Notes on a nanobody against an Acuticoccus EthD domain-containing protein

The starting design was a 121-residue nanobody, modelled with its CDR3 loop lying along a strand of the target, an EthD domain-containing protein from Acuticoccus.

Target: MITRIGLFDGTIRPGREAAFYAYVWETMLPVWQAFPGLRELDVLTGDSPELGKAYPLVTSFRFDDRAALEAALASPERQTSLEKTRGLLEMFDGRVMHQVLAPLSRP

Starting design: QVQLVESGGGLVQAGGSLRLSCAASGFTEGIVVMAWYRQAPGKEREWVAAINTGDDSTRYADSVKGRFTISRDNAKNTVYLQMNSLKPEDTAVYYCNVMKSVSPFKWVAYWGQGTQVTVSA

The two are predicted to dock like this:
Amino acid sequence: MITRIGLFDGTIRPGREAAFYAYVWETMLPVWQAFPGLRELDVLTGDSPELGKAYPLVTSFRFDDRAALEAALASPERQTSLEKTRGLLEMFDGRVMHQVLAPLSRP
Amino acid sequence: QVQLVESGGGLVQAGGSLRLSCAASGFTEGIVVMAWYRQAPGKEREWVAAINTGDDSTRYADSVKGRFTISRDNAKNTVYLQMNSLKPEDTAVYYCNVMKSVSPFKWVAYWGQGTQVTVSA
């Protein structure tokens, strides 16, 4: 299993919180749910941070292997996600960081 | 929790047609996408077609556009793949796939066991 996490590192612009999350539900989720090869999708918000600040949105996309992930990243669904994310980022001050994670391997 | 059973595969001559079915049973609430994938021997599994359960919008891989049609029956939680003008290159095991909400924040894919489609020249 390969995981790609997304972290929205920043703040939702004042007064835009409801619109931001409505956009995630109505515009982003239909696209994300349709990614080819996707095994699991988690879409979460920050709650009580132990250190630093809570992230307003955290996503986790899981795939069988790196080839499945690369196919999803090359897909029309991924291109649509990039386009739609621009609308989401108009309500957000910050950046989206991504990290690809692999299982811890034994030597 | 959700179980998927494909049917309708078989042997067909090039130019022929087949209709695949996939019945979803068990905990079928929250299915948001239904899809077909295929895998030929020695090749990676490839996406073929998908249908969104909210608005019934459909999408197809370029290799099957105009020949295959995905549809579903809301009342029976069943998705279909009508395959026309079949080619030997369409020979594969065809897998049903659904994306299902399992909590307010999590969606999980479920897979069937597959049905063999063989297209002879």

All structures and outcomes here are computed predictions, unverified by experiment. Numbering is sequential along each chain, and residues belong to the binder unless marked as the target's.

In CDR3, F105, W107 and A109 made backbone hydrogen bonds to target V43, L41 and R39, respectively. W107 also lay against target W25, L29, Q33, L41 and V43, K106 formed salt bridges with target E40 and D42, and M99 touched target L38. In CDR1, V32 and V33 met the helix at target Q33. Framework Y37 and W47 reached target G37 and P36, and R59 in CDR2 paired with target E77. Each variant was built on the best design so far, called the template.

The replacements R59Q and F105A left predicted binding about the same. Glutamine gave up the salt bridge to target E77. Alanine kept the backbone bond and leaned on target V43 instead of L44. Neither original side chain seemed essential, although opposing effects could have cancelled. The starting design remained the template.

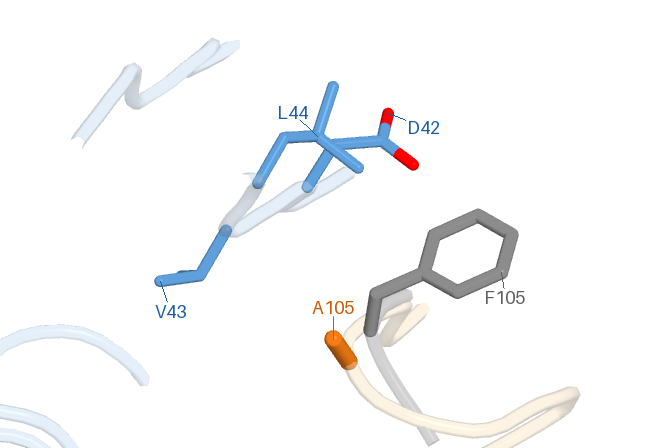
F105A beside target D42, V43 and L44, with the old side chain in gray, the new one in orange and target residues in blue. Each close-up shows one of several predicted models, with close polar atoms joined by dashes; the text follows the consensus of the predictions, so the two can differ.

Next came M99L with A109G. The pair hurt predicted binding badly, and the binder could not be placed reliably. M99 had touched target L38, and A109 target R39. Branched leucine may have fitted poorly, or flexible glycine may have loosened the strand pairing.

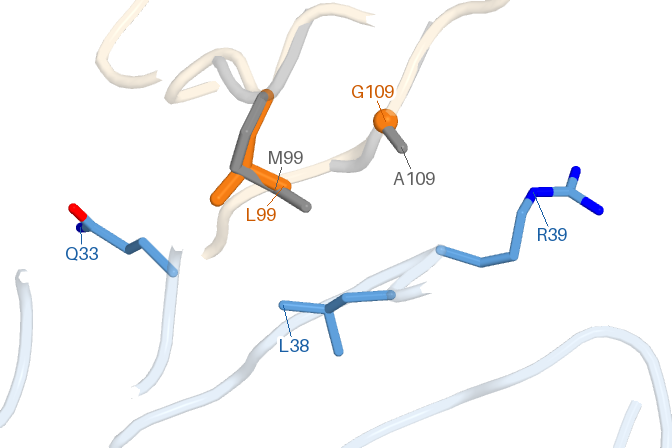
M99L and A109G near target Q33, L38 and R39.

On prediction, M99P with F105W made binding far weaker. No dependable arrangement emerged to compare with the old contacts at target L38, V43 and L44. Proline could have distorted the base of CDR3, or tryptophan could have crowded the strand.

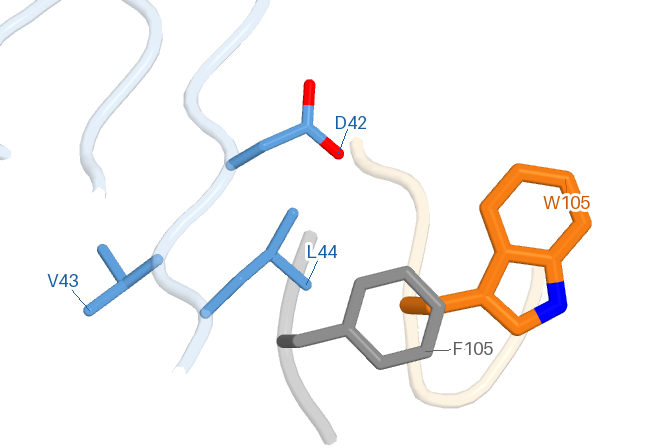
F105W laid onto the template's pose, with target D42, V43 and L44.

The verdict on V33L with F105G was greatly improved predicted binding. L33 kept target A34 but lost Q33, while G105 lost the ring's contact with target L44 and kept the backbone bond to target V43. These losses did not explain the gain, though glycine may have let the loop turn with less strain. This variant became the template.

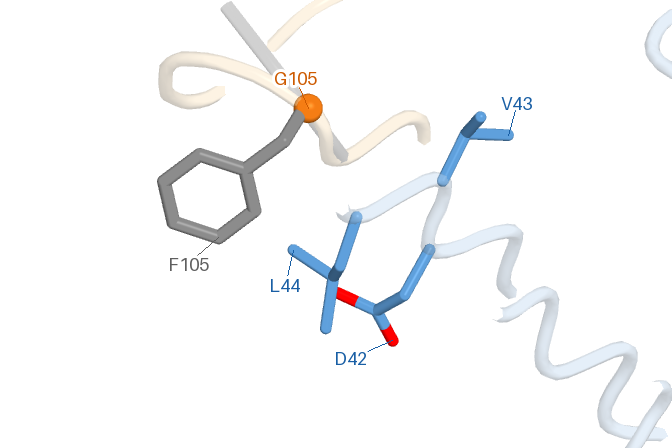
F105G beside target D42, V43 and L44.

According to the prediction, M99F with A109G made the binder worse at holding the target. Where methionine had touched only target L38, phenylalanine also reached target Q33, R39, E40 and L41. Glycine kept the backbone bond to target R39 but lost alanine's packing there, which may have outweighed any benefit from the ring. The pair was not kept.

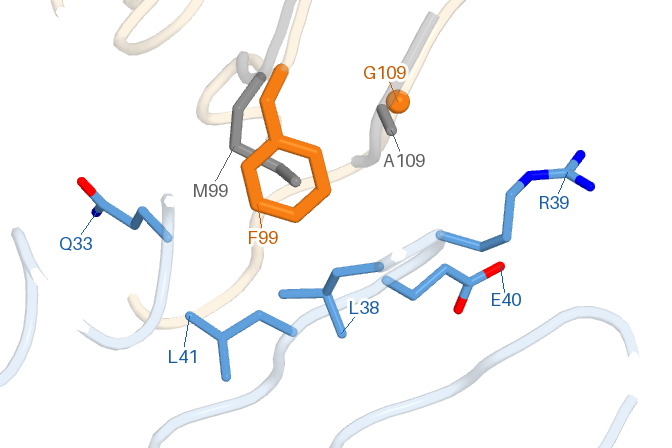
M99F and A109G with target Q33 and L38 through L41.

G105K with V108Y made the binder bind far worse in the model, leaving its position uncertain. G105 had bonded to target V43, and V108 had rested on target E40. Both replacements added bulk along the paired strand, perhaps more than it could accommodate.

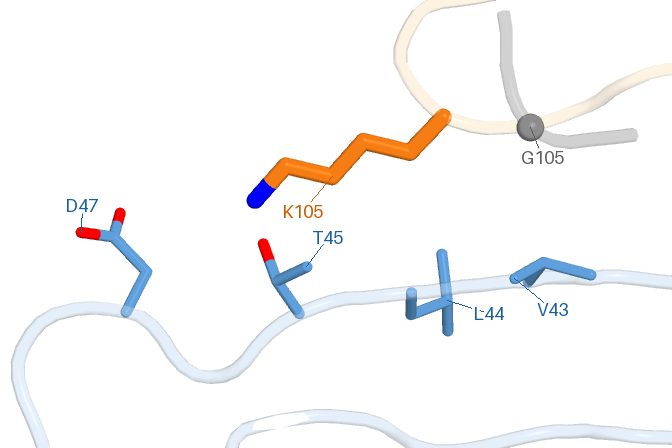
G105K near target V43, L44, T45 and D47.

The next variant combined R59N, M99F and W107I. It hurt predicted binding severely and gave no credible complex. Asparagine removed the charge that had paired with target E77, and isoleucine probably could not cover the largely hydrophobic patch under W107. The share of each replacement was unknown.

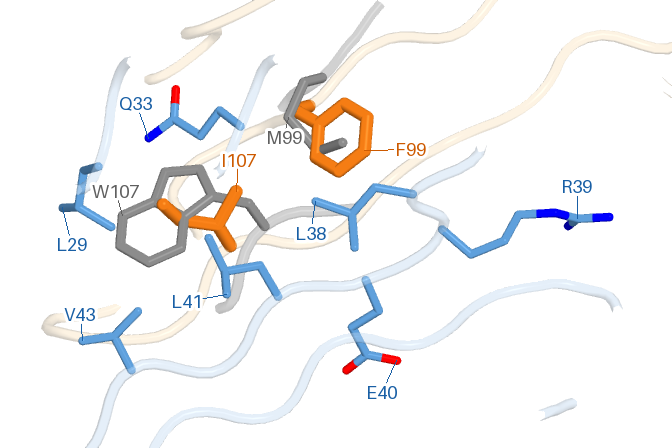
W107I and M99F with target L29, Q33, L38, L41 and V43.

As predicted by the model, G105F with W107V made binding far weaker, with no clear placement on the target. Phenylalanine restored the starting residue beside target V43, and valine removed the broad ring lying on target W25, L29 and L41. Since the starting design had docked with F105, valine was the likelier cause of the lost placement.

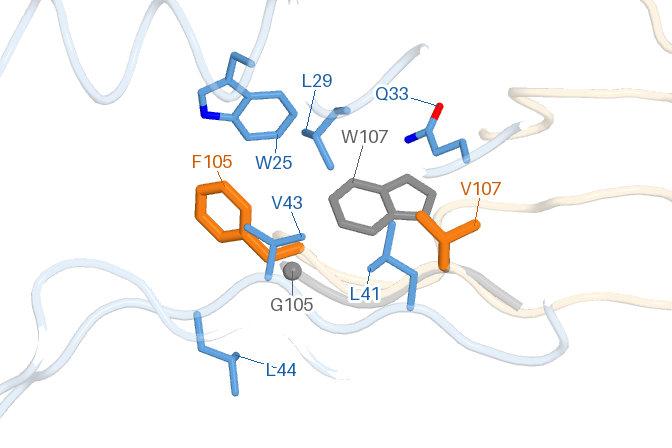
W107V and G105F with target W25, L29, Q33, L41, V43 and L44.

The verdict on G105K with A109E was sharply reduced predicted binding. The old residues had made backbone bonds to target V43 and R39, but the new contacts could not be trusted. Glutamate might in principle have paired with target R39, yet long charged side chains at both ends of this stretch seemed poorly tolerated.

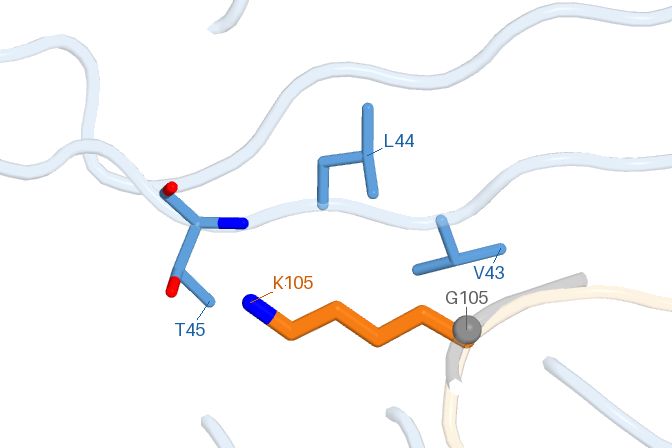
G105K laid onto the template's pose, with target V43, L44 and T45.

According to the prediction, L33T with S101G left the binder worse at holding the target. Threonine traded packing on target A34 for a hydrogen bond to the backbone of target Q33. Position 101 had no lasting contact before or after. Y37 gained packing on target G37, while V108 lost it on target E40. Less hydrophobic contact or a looser CDR3 could have been responsible.

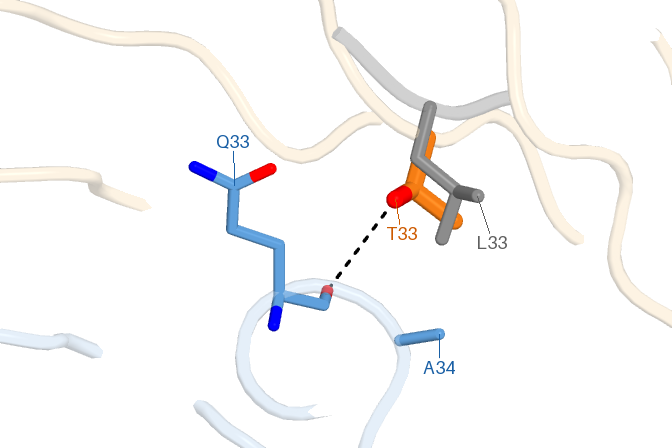
L33T beside target Q33 and A34.

Together, L33F, W107Y and A109V made modelled binding far worse. The binder shifted, with F33 meeting target L29, P30 and Q33 instead of A34. Y107 lost target Q33, and V109 packed against target L38 instead of R39, though both kept their backbone bonds. New contacts formed through Y37 and N97, but V32 left target Q33, and both the Y37 bond to target G37 and the R59 bridge to target E77 disappeared. Added bulk at 33 or 109 may have displaced the binder.

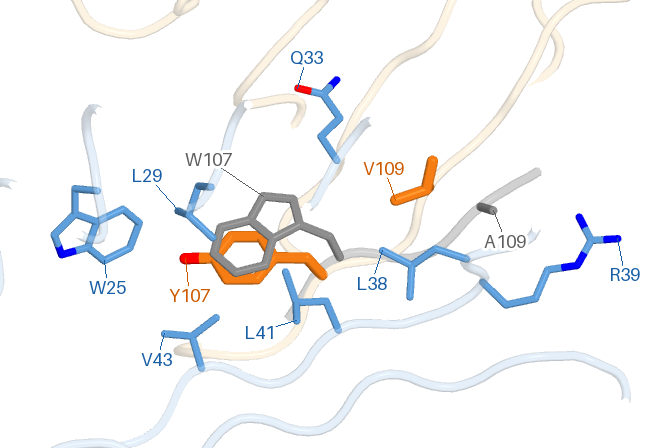
W107Y and A109V with target W25, L29, Q33, L38, R39, L41 and V43.

Then came T28I with M99F. The pair helped predicted binding and was carried into the template. Position 28 made no lasting contact in either form, whereas F99 extended beyond target L38 to Q33, E40 and L41. W107 lost its packing on target W25, and V108 on target E40. The ring's wider coverage, this time with A109 intact, was a plausible explanation, though an indirect effect of I28 could not be excluded.

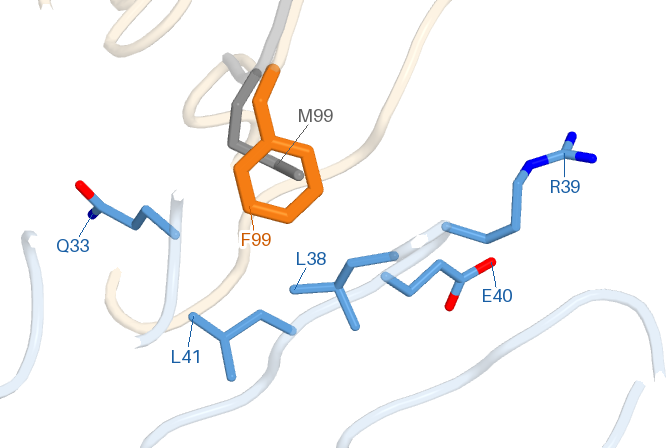
M99F with target Q33 and L38 through L41.

In this prediction, V32P, L33I and R59L made binding far weaker, and no reliable complex formed. V32 and L33 had rested on target Q33 and A34, while R59 only grazed the target in this template. Proline or the differently branched isoleucine may have reshaped CDR1 against the helix.

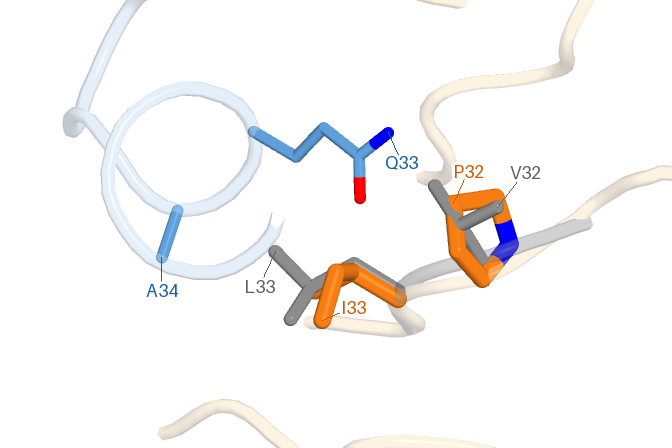
L33I and V32P laid onto the template's pose, with target Q33 and A34.

The verdict on K106R with W107V was greatly reduced predicted binding, with the docking unresolved. Arginine preserved the charge that had paired with target E40 and D42, though with a different shape. Valine probably left much of the patch around target L29, L41 and V43 uncovered.

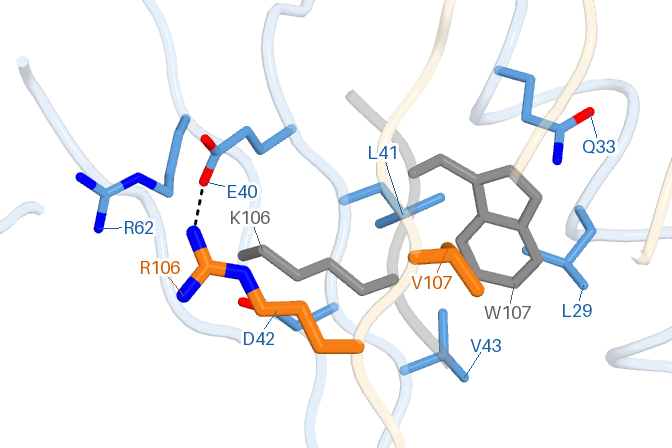
W107V and K106R with target L29, Q33, E40 through V43, and R62.

F99L, G105Y and K106R made computed binding far worse and left no trustworthy contacts to inspect. The variant removed the ring at target Q33 and L38, added one beside target V43, and changed the basic group facing target E40 and D42. Any of these could have disturbed CDR3.

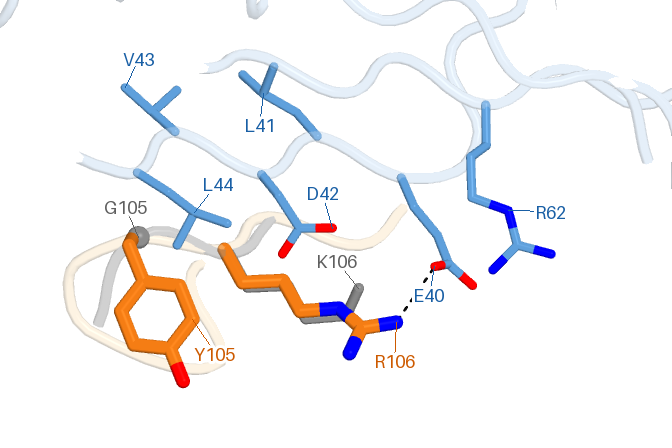
K106R and G105Y with target E40 through L44, and R62.

The following variant carried L33V, N52S and V108K. It helped predicted binding and became the template. The restored V33 touched target Q33 instead of A34, and position 52 exchanged a glancing contact with target P30 for one with A34. K108 settled against target E40, which valine had only brushed. A positive charge may have suited this acidic stretch, but K108 showed no salt bridge and was not tested alone.

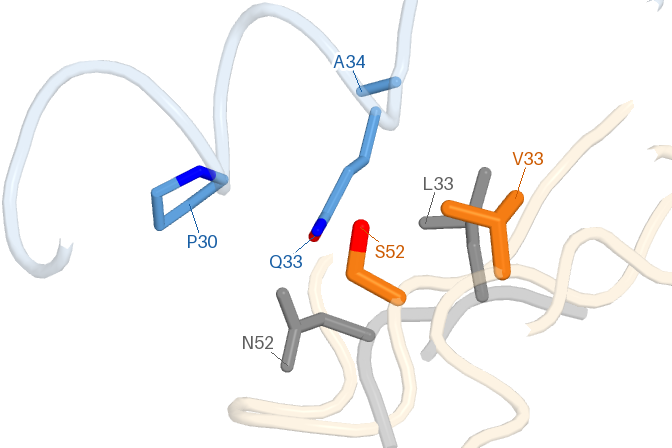
L33V and N52S near target P30, Q33 and A34.

On this prediction, K106R with A109D made binding far weaker. R106 kept the salt bridge to target D42 but lost the one to E40. D109 retained alanine's contacts and added a bridge to target R39, while Y37 gained contacts with target R39 and R59 with target A34. The lost bridge, or the cost of stripping water from aspartate, may have outweighed these gains, but the contacts did not explain so large a drop.

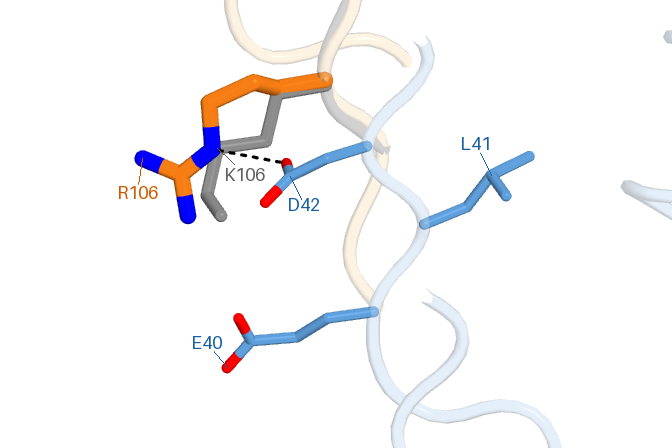
K106R beside target E40, L41 and D42.

The verdict on F99P, W107I and K108P was much reduced predicted binding, without a convincing bound position. Both rings that had met target Q33 and L41 were gone, as was the lysine on target E40. Proline restricts the backbone and lacks an amide hydrogen, so it probably also disrupted the CDR3 strand.

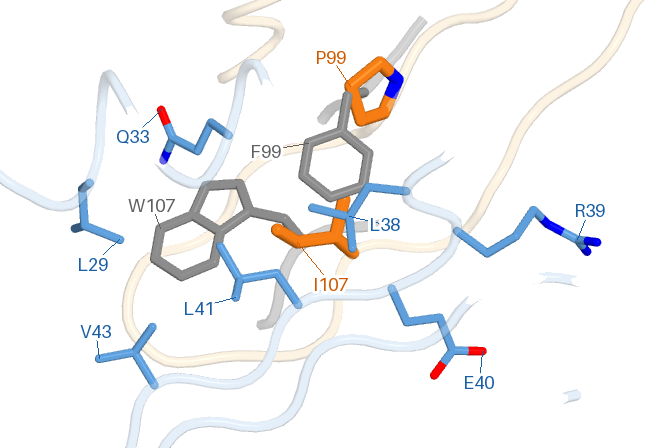
W107I and F99P laid onto the template's pose, with target L29, Q33, L38, L41 and V43.

The best design overall carried T28I, N52S, M99F, F105G and V108K, with position 33 back at valine. It was predicted to bind far better than the start, and its interface was modelled with confidence.

Final design: QVQLVESGGGLVQAGGSLRLSCAASGFIEGIVVMAWYRQAPGKEREWVAAISTGDDSTRYADSVKGRFTISRDNAKNTVYLQMNSLKPEDTAVYYCNVFKSVSPGKWKAYWGQGTQVTVSA

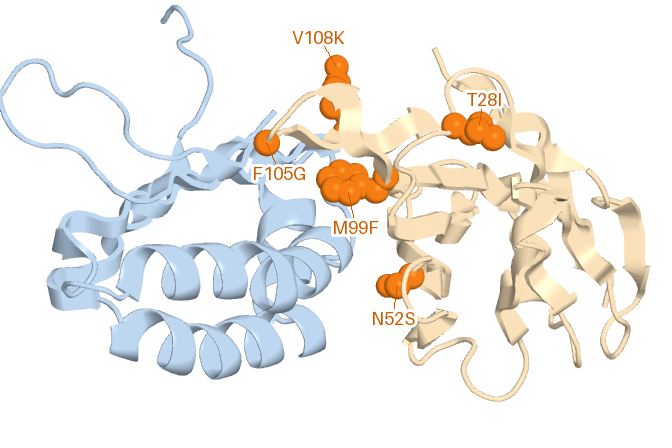
The whole final complex, with the target in pale blue, the binder in pale orange and side chains that differ from the start as orange spheres.

Against this target, the predictions favored a CDR3 whose backbone at 105, 107 and 109 pairs with target V43, L41 and R39. The preferred ends of that stretch were small, glycine at 105 and alanine at 109. Between them, tryptophan at 107 covered the patch around target L29, L41 and V43, and lysines at 106 and 108 faced the acidic side of the strand. Phenylalanine at 99 spread over target Q33 and L38. Modest aliphatic residues at 32 and 33 suited the helix, while Y37, W47 and R59 supplied contacts with target G37, P36 and E77.

The predictions disfavored variants with a smaller residue at 107, proline in the contacting loops, arginine at 106, renewed bulk at 105 or any tested replacement of A109, even when new contacts appeared. Because every variant combined replacements, these preferences for individual positions remain inferences.